User: The target is the pentacotripeptide-repeat region of a PRORP domain-containing protein from the legume tribe Phaseoleae, and the binder is a 71-residue, three-helix minibinder.

Target sequence: MPISTRNVVAWNVMISGHAKRGHYQEALAFFRQMSKHGVKSSRSTLASVLSAIASLAALHHGFLVHALAIKQGFDSSIYVASSLINMYGKCAMLDAARQVFDAISHKNLIVWNTMLGIYSQNVYLSNVMELFSDMTICGVHPDEFTYKL

Starting binder: MLSDKEKIKRAYKSIKSITKKIVKIAKNIKDDSDIEKLKALKKQLNSLLKILLIIAKEDGDAVEEQIRKFD

Co-folded model of the target and the binder:
Amino acid sequence: MPISTRNVVAWNVMISGHAKRGHYQEALAFFRQMSKHGVKSSRSTLASVLSAIASLAALHHGFLVHALAIKQGFDSSIYVASSLINMYGKCAMLDAARQVFDAISHKNLIVWNTMLGIYSQNVYLSNVMELFSDMTICGVHPDEFTYKL
Amino acid sequence: MLSDKEKIKRAYKSIKSITKKIVKIAKNIKDDSDIEKLKALKKQLNSLLKILLIIAKEDGDAVEEQIRKFD
Repeated sequence: MPISTRNVVAWNVMISGHAKRGHYQEALAFFRQMSKHGVKSSRSTLASVLSAIASLAALHHGFLVHALAIKQGFDSSIYVASSLINMYGKCAMLDAARQVFDAISHKNLIVWNTMLGIYSQNVYLSNVMELFSDMTICGVHPDEFTYKL
Repeated sequence: MLSDKEKIKRAYKSIKSITKKIVKIAKNIKDDSDIEKLKALKKQLNSLLKILLIIAKEDGDAVEEQIRKFD
């Protein structure tokens, strides 16, 4: 942390870098220090932290980061919401993932594919088919990634 | 009445305990009784999540304080 304790970009680079390298506990440690220094999290911060939490299946941290996203008004961000859905799916909390999904007003393809992936991973075929139908009714067209689910 | 900070602290401790129980049961599911225990524990987790999200809307500083204590 030698550059600047008030620079959100520097904090985000450290958190993202550790998360990408599989250093999940280190990424969370940097996030804790970022909060201790009073530096406000960005949407990118929360997405990186949620990715690390998902890989650790650290649900207790996931709940707090979800609550922080609500506090900061990022719960309406499709980017943060997709990260939350993925984290809850990795933690086998399908009801929580569905609640986040349902709360999104204007779902894009990424959100639909994320939720479809969670149901597919957990072998919930009827939910996959229902969600696929809803996706097309809402005017969101499946892509190559969708059909691989 | 408990403060919002104390409510979050207690909820966080409960979430950690329940998560540990879920992991133990999930590693070696033996019968439908274990499945019902998992369902009940996940229902408790969903209830705790609702509490945290309500507090976050009303007193988000309490949430940030708990994040500073991440272990």

What is the site like?

Advisor: It is mostly helical. The target presents hydrophobic Phe31, Leu59, Phe63, Leu64 and Leu68, with polar Arg32, His60, His61 and Lys71 among them. All structures and outcomes here are computed, and none has been checked by experiment.

User: Could leucine in place of the binder's Ile8, lysine in place of Leu49 and valine in place of Gly60 cost it some grip?

Advisor: Yes, the predicted grip loosens greatly, and no reliable pose emerges. Binder Ile8 and Gly60 only graze the target, but Leu49, in helix 2, rests on target Phe63. Burying a charge there may be costly, though the mutations cannot be separated.

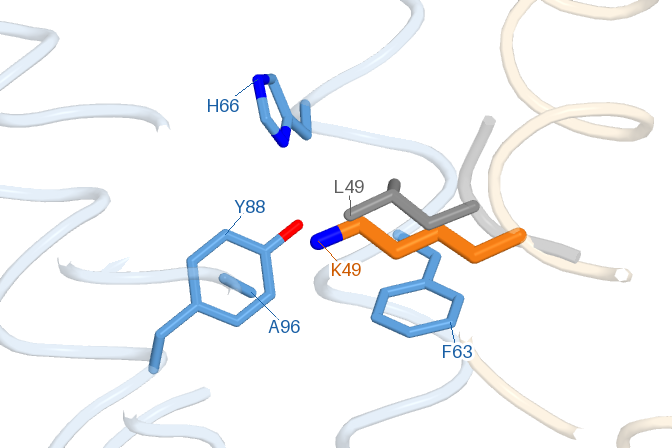
Lysine in place of Leu49, laid onto the parent's pose near target Phe63 and Tyr88, with the old side chain gray, the new one orange and target residues blue. Only one of the repeated predictions is pictured each time, with dashes for its possible hydrogen bonds; some don't hold up in repeat predictions, and the text doesn't count them.

User: With glutamine in place of Tyr12, isoleucine in place of Lys42 and tryptophan in place of Ile67, how does binding compare with the parent sequence?

Advisor: It is predicted to be far worse, with no trustworthy pose. In the parent, helix 1's Tyr12 hydrogen-bonds to target His61, Lys42 bonds to the backbone of target Ala92, and helix 3's Ile67 nestles against target Phe31, Leu64 and Leu68. Disturbing all three anchors may be too much.

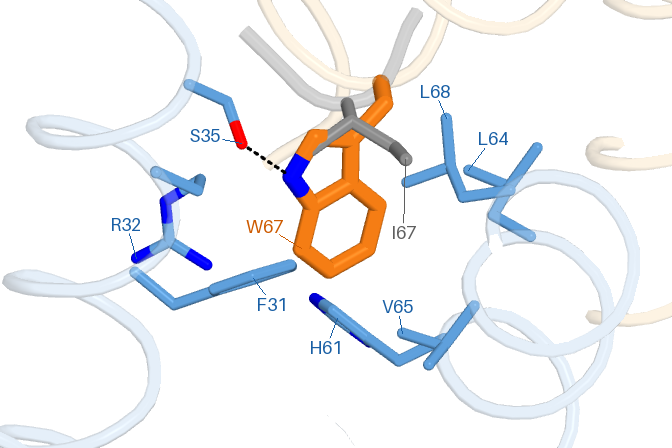
Tryptophan in place of Ile67, near target Phe31, Leu64 and Leu68.

User: Do alanine in place of Lys42, glutamine in place of Glu64 and glutamine in place of Arg68 damage the interface?

Advisor: Yes, binding likely suffers badly, and the binder cannot be placed with confidence. The variant removes three charged side chains that bond to the target's Ala92 backbone, Lys71 and Ser35 backbone, respectively. Which matters most is unclear.

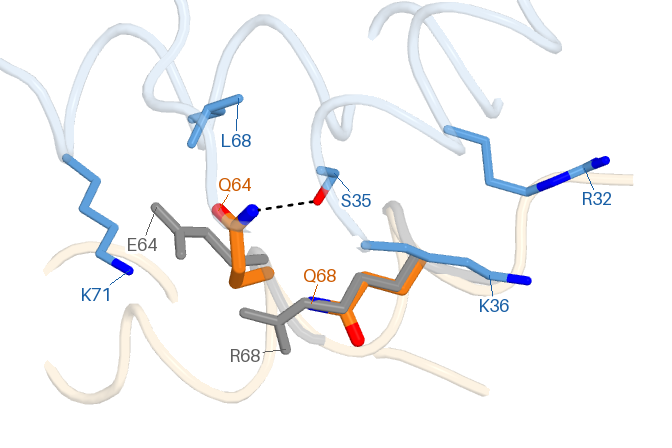
Glutamine in place of Arg68 and Glu64, near target Ser35, Lys36 and Lys71.

User: Could glutamine in place of both Leu53 and Glu64 weaken the hold?

Advisor: Yes, the modelled hold is much weaker. Binder position 53, in helix 2, leaves target His66 and Ala67 for Ile70, while position 64 trades its salt bridge with target Lys71 for a hydrogen bond to Ser35. Binder Asp61 pairs with that lysine instead, so the lost hydrophobic packing may matter more.

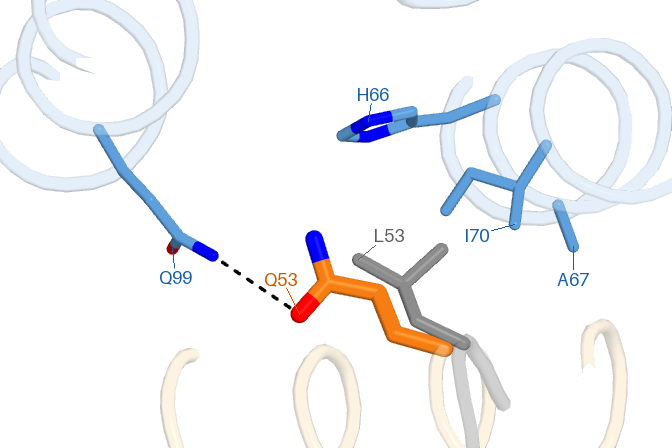
Glutamine in place of Leu53, near target His66, Ala67 and Ile70.

User: How does a variant with lysine in place of Tyr12, valine in place of Leu49 and methionine in place of Phe70 compare?

Advisor: Its computed binding is far below the parent's. Binder Lys12 lacks the hydrogen bond to target His61, and Val49 touches target Met93 instead of Phe63. In the binder's terminal loop, Met70 still reaches target Phe31 and His61 but loses Leu64 and Val65. Losing two rings plausibly leaves the surface poorly filled.

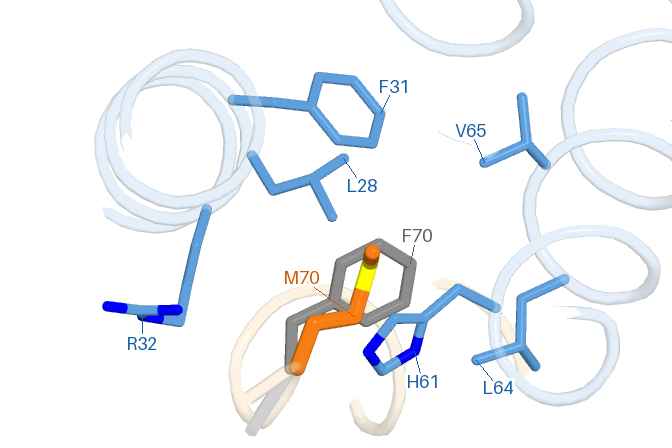
Methionine in place of Phe70, near target Phe31, Arg32 and His61.

User: Is the interface harmed by arginine in place of Ala26 and serine in place of Ala40?

Advisor: No, binding likely benefits, and this variant becomes the parent sequence. Neither position, in helices 1 and 2, touches the target steadily before or after. Binder Leu45 gains target Leu59 while other packing is lost, so the contacts do not really explain the improvement.

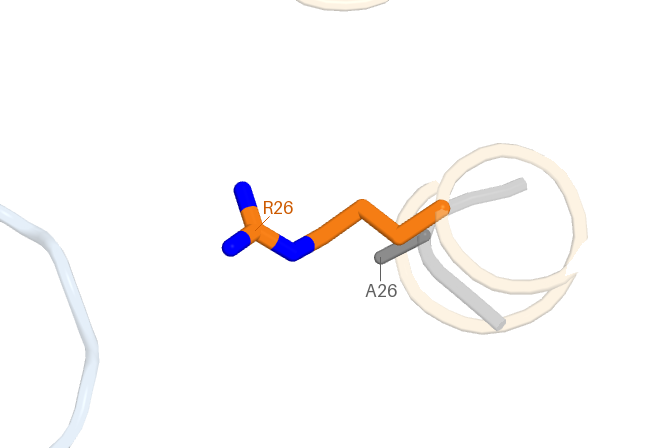
Arginine in place of Ala26, with no target residue close enough to be drawn.

User: Could isoleucine in place of Leu45, aspartate in place of Asn46 and valine in place of Asp61 loosen the grip?

Advisor: Yes, the prediction is far poorer and gives no dependable pose. In the parent, helix 2's Leu45 lies against target Leu59, Phe63 and Met93, and Asn46 brushes target Asp95, which might repel an aspartate. Valine also cannot keep binder Asp61's salt bridge to target Lys71.

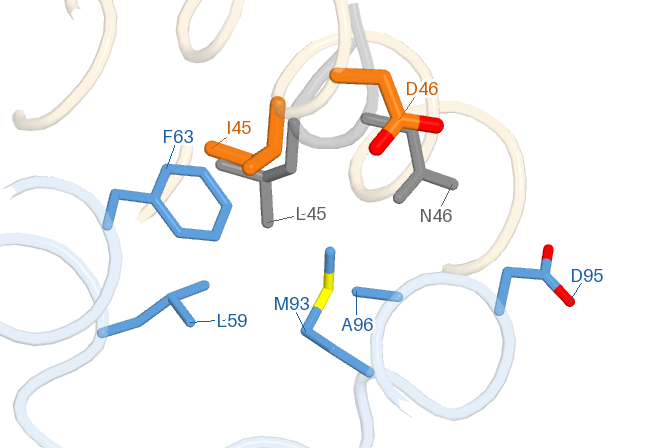
Isoleucine in place of Leu45 and aspartate in place of Asn46, laid onto the parent's pose near target Leu59, Met93 and Asp95.

User: Following proline in place of both Leu49 and Arg68, how does the binder fare?

Advisor: It is expected to bind far worse, with no convincing pose. The parent's Leu49 meets target Phe63, and its Arg68 lies along target Ser35 and Lys36. Both sit in helices, which proline tends to break, so the fold itself may suffer.

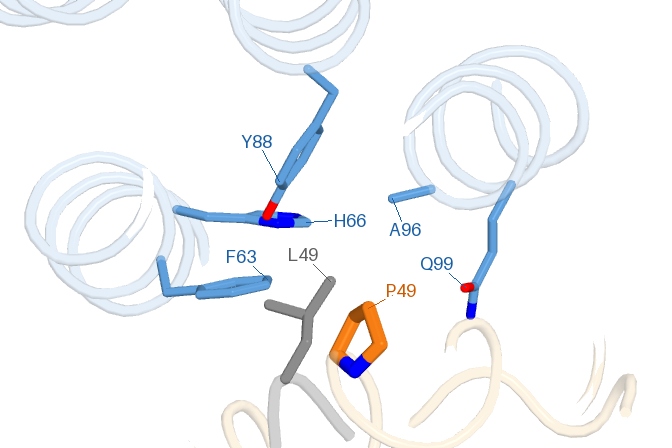
Proline in place of Leu49, near target Phe63, His66 and Tyr88.

User: Do methionine in place of Thr19, alanine in place of Leu52 and tryptophan in place of Phe70 hurt the interface?

Advisor: No, predicted binding improves, and all three pass into the parent sequence. Binder Thr19, in helix 1, only skims target Leu59, whereas the longer methionine settles against it and Ala57. Ala52 still touches target Phe63, now joined there by binder Tyr12 and Leu53. Trp70 gives up target Leu64 but reaches Leu28, keeping the backbone hydrogen bond to Arg32. Better hydrophobic filling is a plausible cause, though no single mutation can be credited.

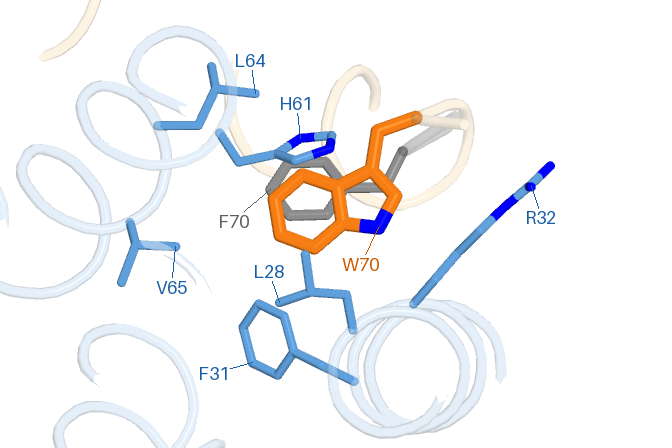
Tryptophan in place of Phe70, near target Leu28, Phe31, Arg32 and His61.

User: Could valine in place of Ile22 and aspartate in place of Glu64 cost any grip?

Advisor: No, the modelled grip is about the same, so the parent stays. Binder position 22 makes no lasting contact either way. The shorter Asp64 hardly reaches target Leu68 or Lys71, suggesting that glutamate's salt bridge is dispensable, perhaps because binder Asp61 also pairs with that lysine.

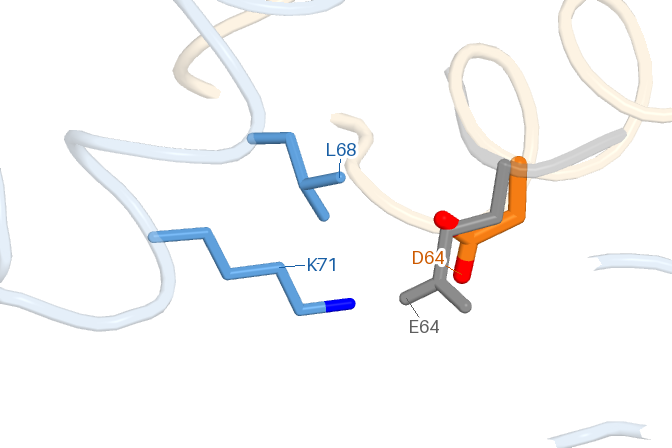
Aspartate in place of Glu64, near target Leu68 and Lys71.

User: How does binding compare after tyrosine in place of Leu49 and phenylalanine in place of Ala52?

Advisor: It is computed to be far worse. Binder Tyr49 keeps target Phe63 and Tyr88 and adds His66, Met93 and Ala96, while Phe52 adds target Leu64. Yet binder Tyr12 and Leu53 both lose target Phe63. The new rings probably crowd out their neighbours, so touching more residues need not mean a better fit.

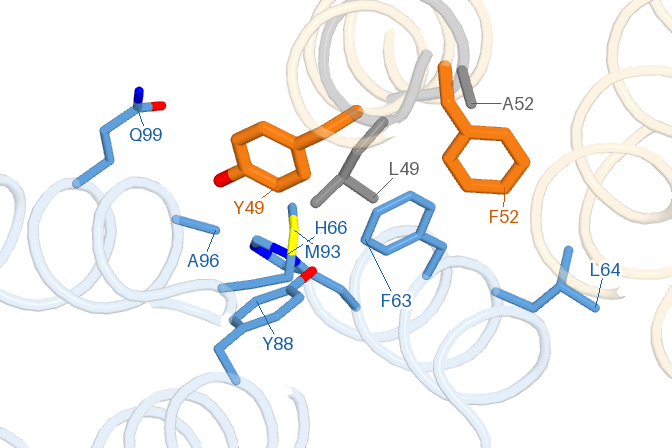
Tyrosine in place of Leu49 and phenylalanine in place of Ala52, near target Phe63, Leu64 and Tyr88.

User: Does lysine in place of both Arg26 and Arg68 damage the interface?

Advisor: No, binding likely holds, and the parent is retained. Binder position 26 goes from a glancing touch on target Ala92 to no steady contact. Lys68 keeps the packing against target Ser35 and Lys36 and the backbone hydrogen bond to Arg32, so either long, basic side chain seems to serve.

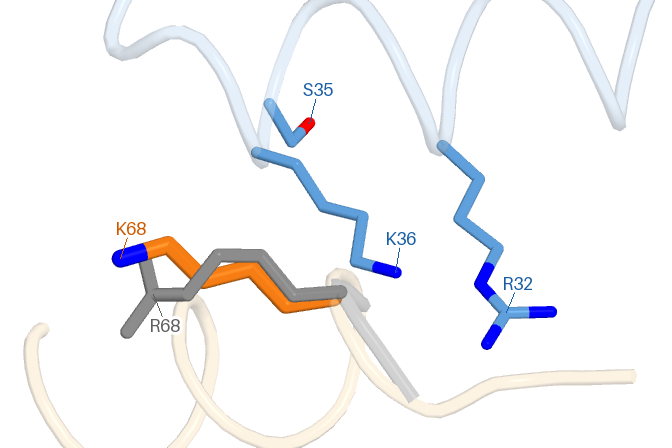
Lysine in place of Arg68, near target Arg32, Ser35 and Lys36.

User: Could isoleucine in place of Val63 and methionine in place of Gln66 weaken the hold?

Advisor: Yes, the predicted hold weakens. Both sit in helix 3. Binder Ile63 adds target Leu68 to Leu64 and Ala67, and Met66 rests on target Leu64 as glutamine does. No contact is lost, so the contacts leave the decline unexplained.

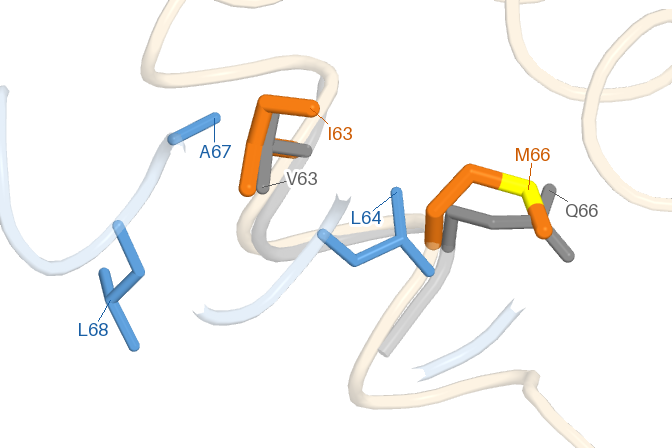
Isoleucine in place of Val63 and methionine in place of Gln66, near target Leu64, Ala67 and Leu68.

User: With tryptophan in place of Tyr12 and isoleucine in place of Trp70, how does the binder compare with its parent?

Advisor: Its expected binding is far worse, and no credible pose is found. The parent's Tyr12 and Trp70 both meet target His61. Tryptophan lacks tyrosine's hydroxyl and may be too wide, while isoleucine probably cannot span the patch from target Leu28 to Val65.

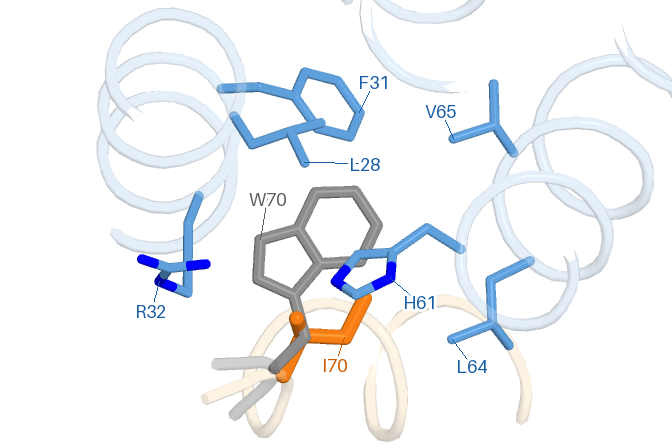
Isoleucine in place of Trp70, near target Leu28, Phe31, His61 and Val65.

User: Do arginine in place of Tyr12, isoleucine in place of Leu49 and tryptophan in place of Ile67 harm the interface?

Advisor: Yes, binding likely suffers greatly. Binder Arg12 loses target His61, and Ile49 swaps target Tyr88 for Leu59. Trp67 gains a hydrogen bond to target Ser35 and touches Val65, but binder Trp70 loses that same valine, hinting that the two tryptophans compete for room.

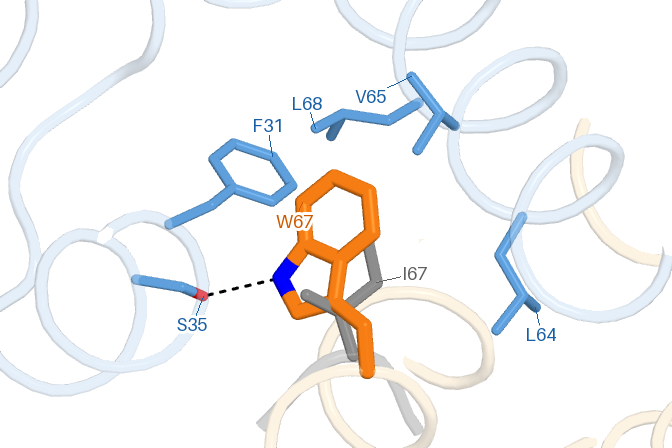
Tryptophan in place of Ile67, near target Phe31, Ser35 and Val65.

User: Could isoleucine in place of Leu45 and threonine in place of Trp70 loosen the grip?

Advisor: Yes, the computed grip loosens sharply. Binder Ile45 keeps target Leu59 and Met93, but little Thr70 only grazes target Arg32, abandoning the patch tryptophan covers. Binder Tyr12 also loses its hydrogen bond to target His61. The missing ring is the likelier cause.

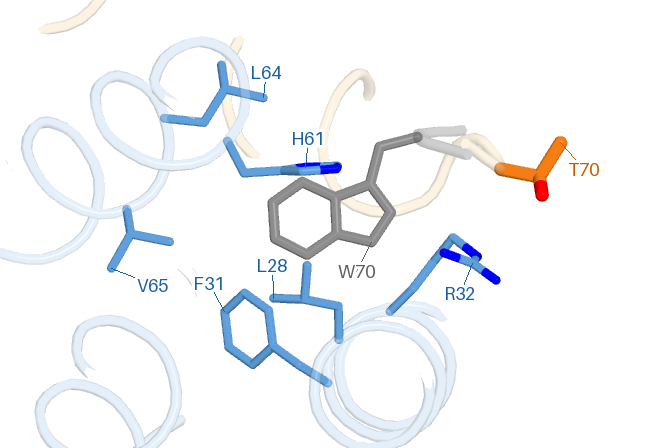
Threonine in place of Trp70, near target Leu28, Phe31 and Arg32.

User: Following glutamine in place of Lys69 and proline in place of Asp71, how does binding compare?

Advisor: It is predicted to be comparable, so the parent stands. Both original residues only skim the target. Binder Pro71, at the chain's end where it has no helix to break, makes a backbone hydrogen bond to target Arg32. The hydrogen bond to target His61 passes from binder Tyr12 to Trp70, and such exchanges appear to balance.

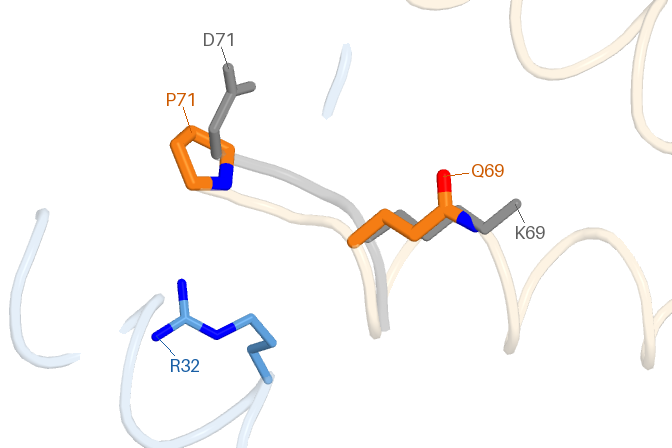
Proline in place of Asp71 and glutamine in place of Lys69, near target Arg32.

User: Which design is best overall?

Advisor: The one carrying Met19, Arg26, Ser40, Ala52 and Trp70. It is predicted to bind far better than the start, with a confidently modelled interface.

Final binder: MLSDKEKIKRAYKSIKSIMKKIVKIRKNIKDDSDIEKLKSLKKQLNSLLKIALIIAKEDGDAVEEQIRKWD

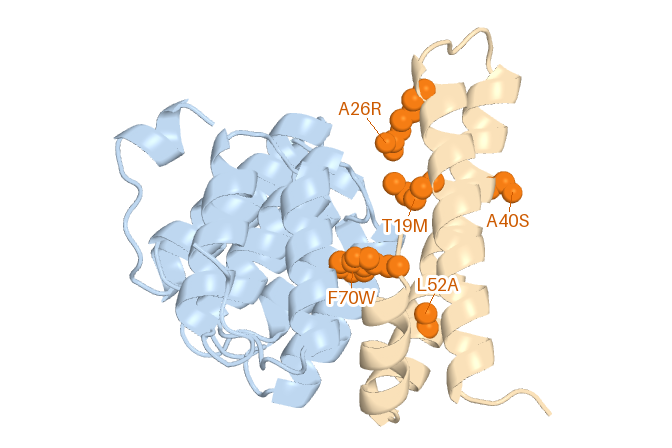
The whole final complex, with the target pale blue, the binder pale orange and side chains that differ from the start as orange spheres.

User: What does this target want from a binder?

Advisor: The predictions favor a closely fitted hydrophobic face, though mutations made in groups leave individual roles uncertain. At binder position 70 they favor a large aromatic ring over target Leu28, Phe31 and Val65, and at 12 a tyrosine beside target His61. Around target Phe63 they favor binder Leu49 and Leu53 with a small residue at 52. Binder Met19 and Leu45 cover target Leu59, and Ile67 fits against target Phe31, Leu64 and Leu68.

The rim looks more forgiving, accepting arginine or lysine at binder position 68 and either acid at 64. The predictions argue against prolines within helices, polar residues at 49 or 53, smaller non-aromatic residues at 70, and extra bulk at 49, 52 or 67.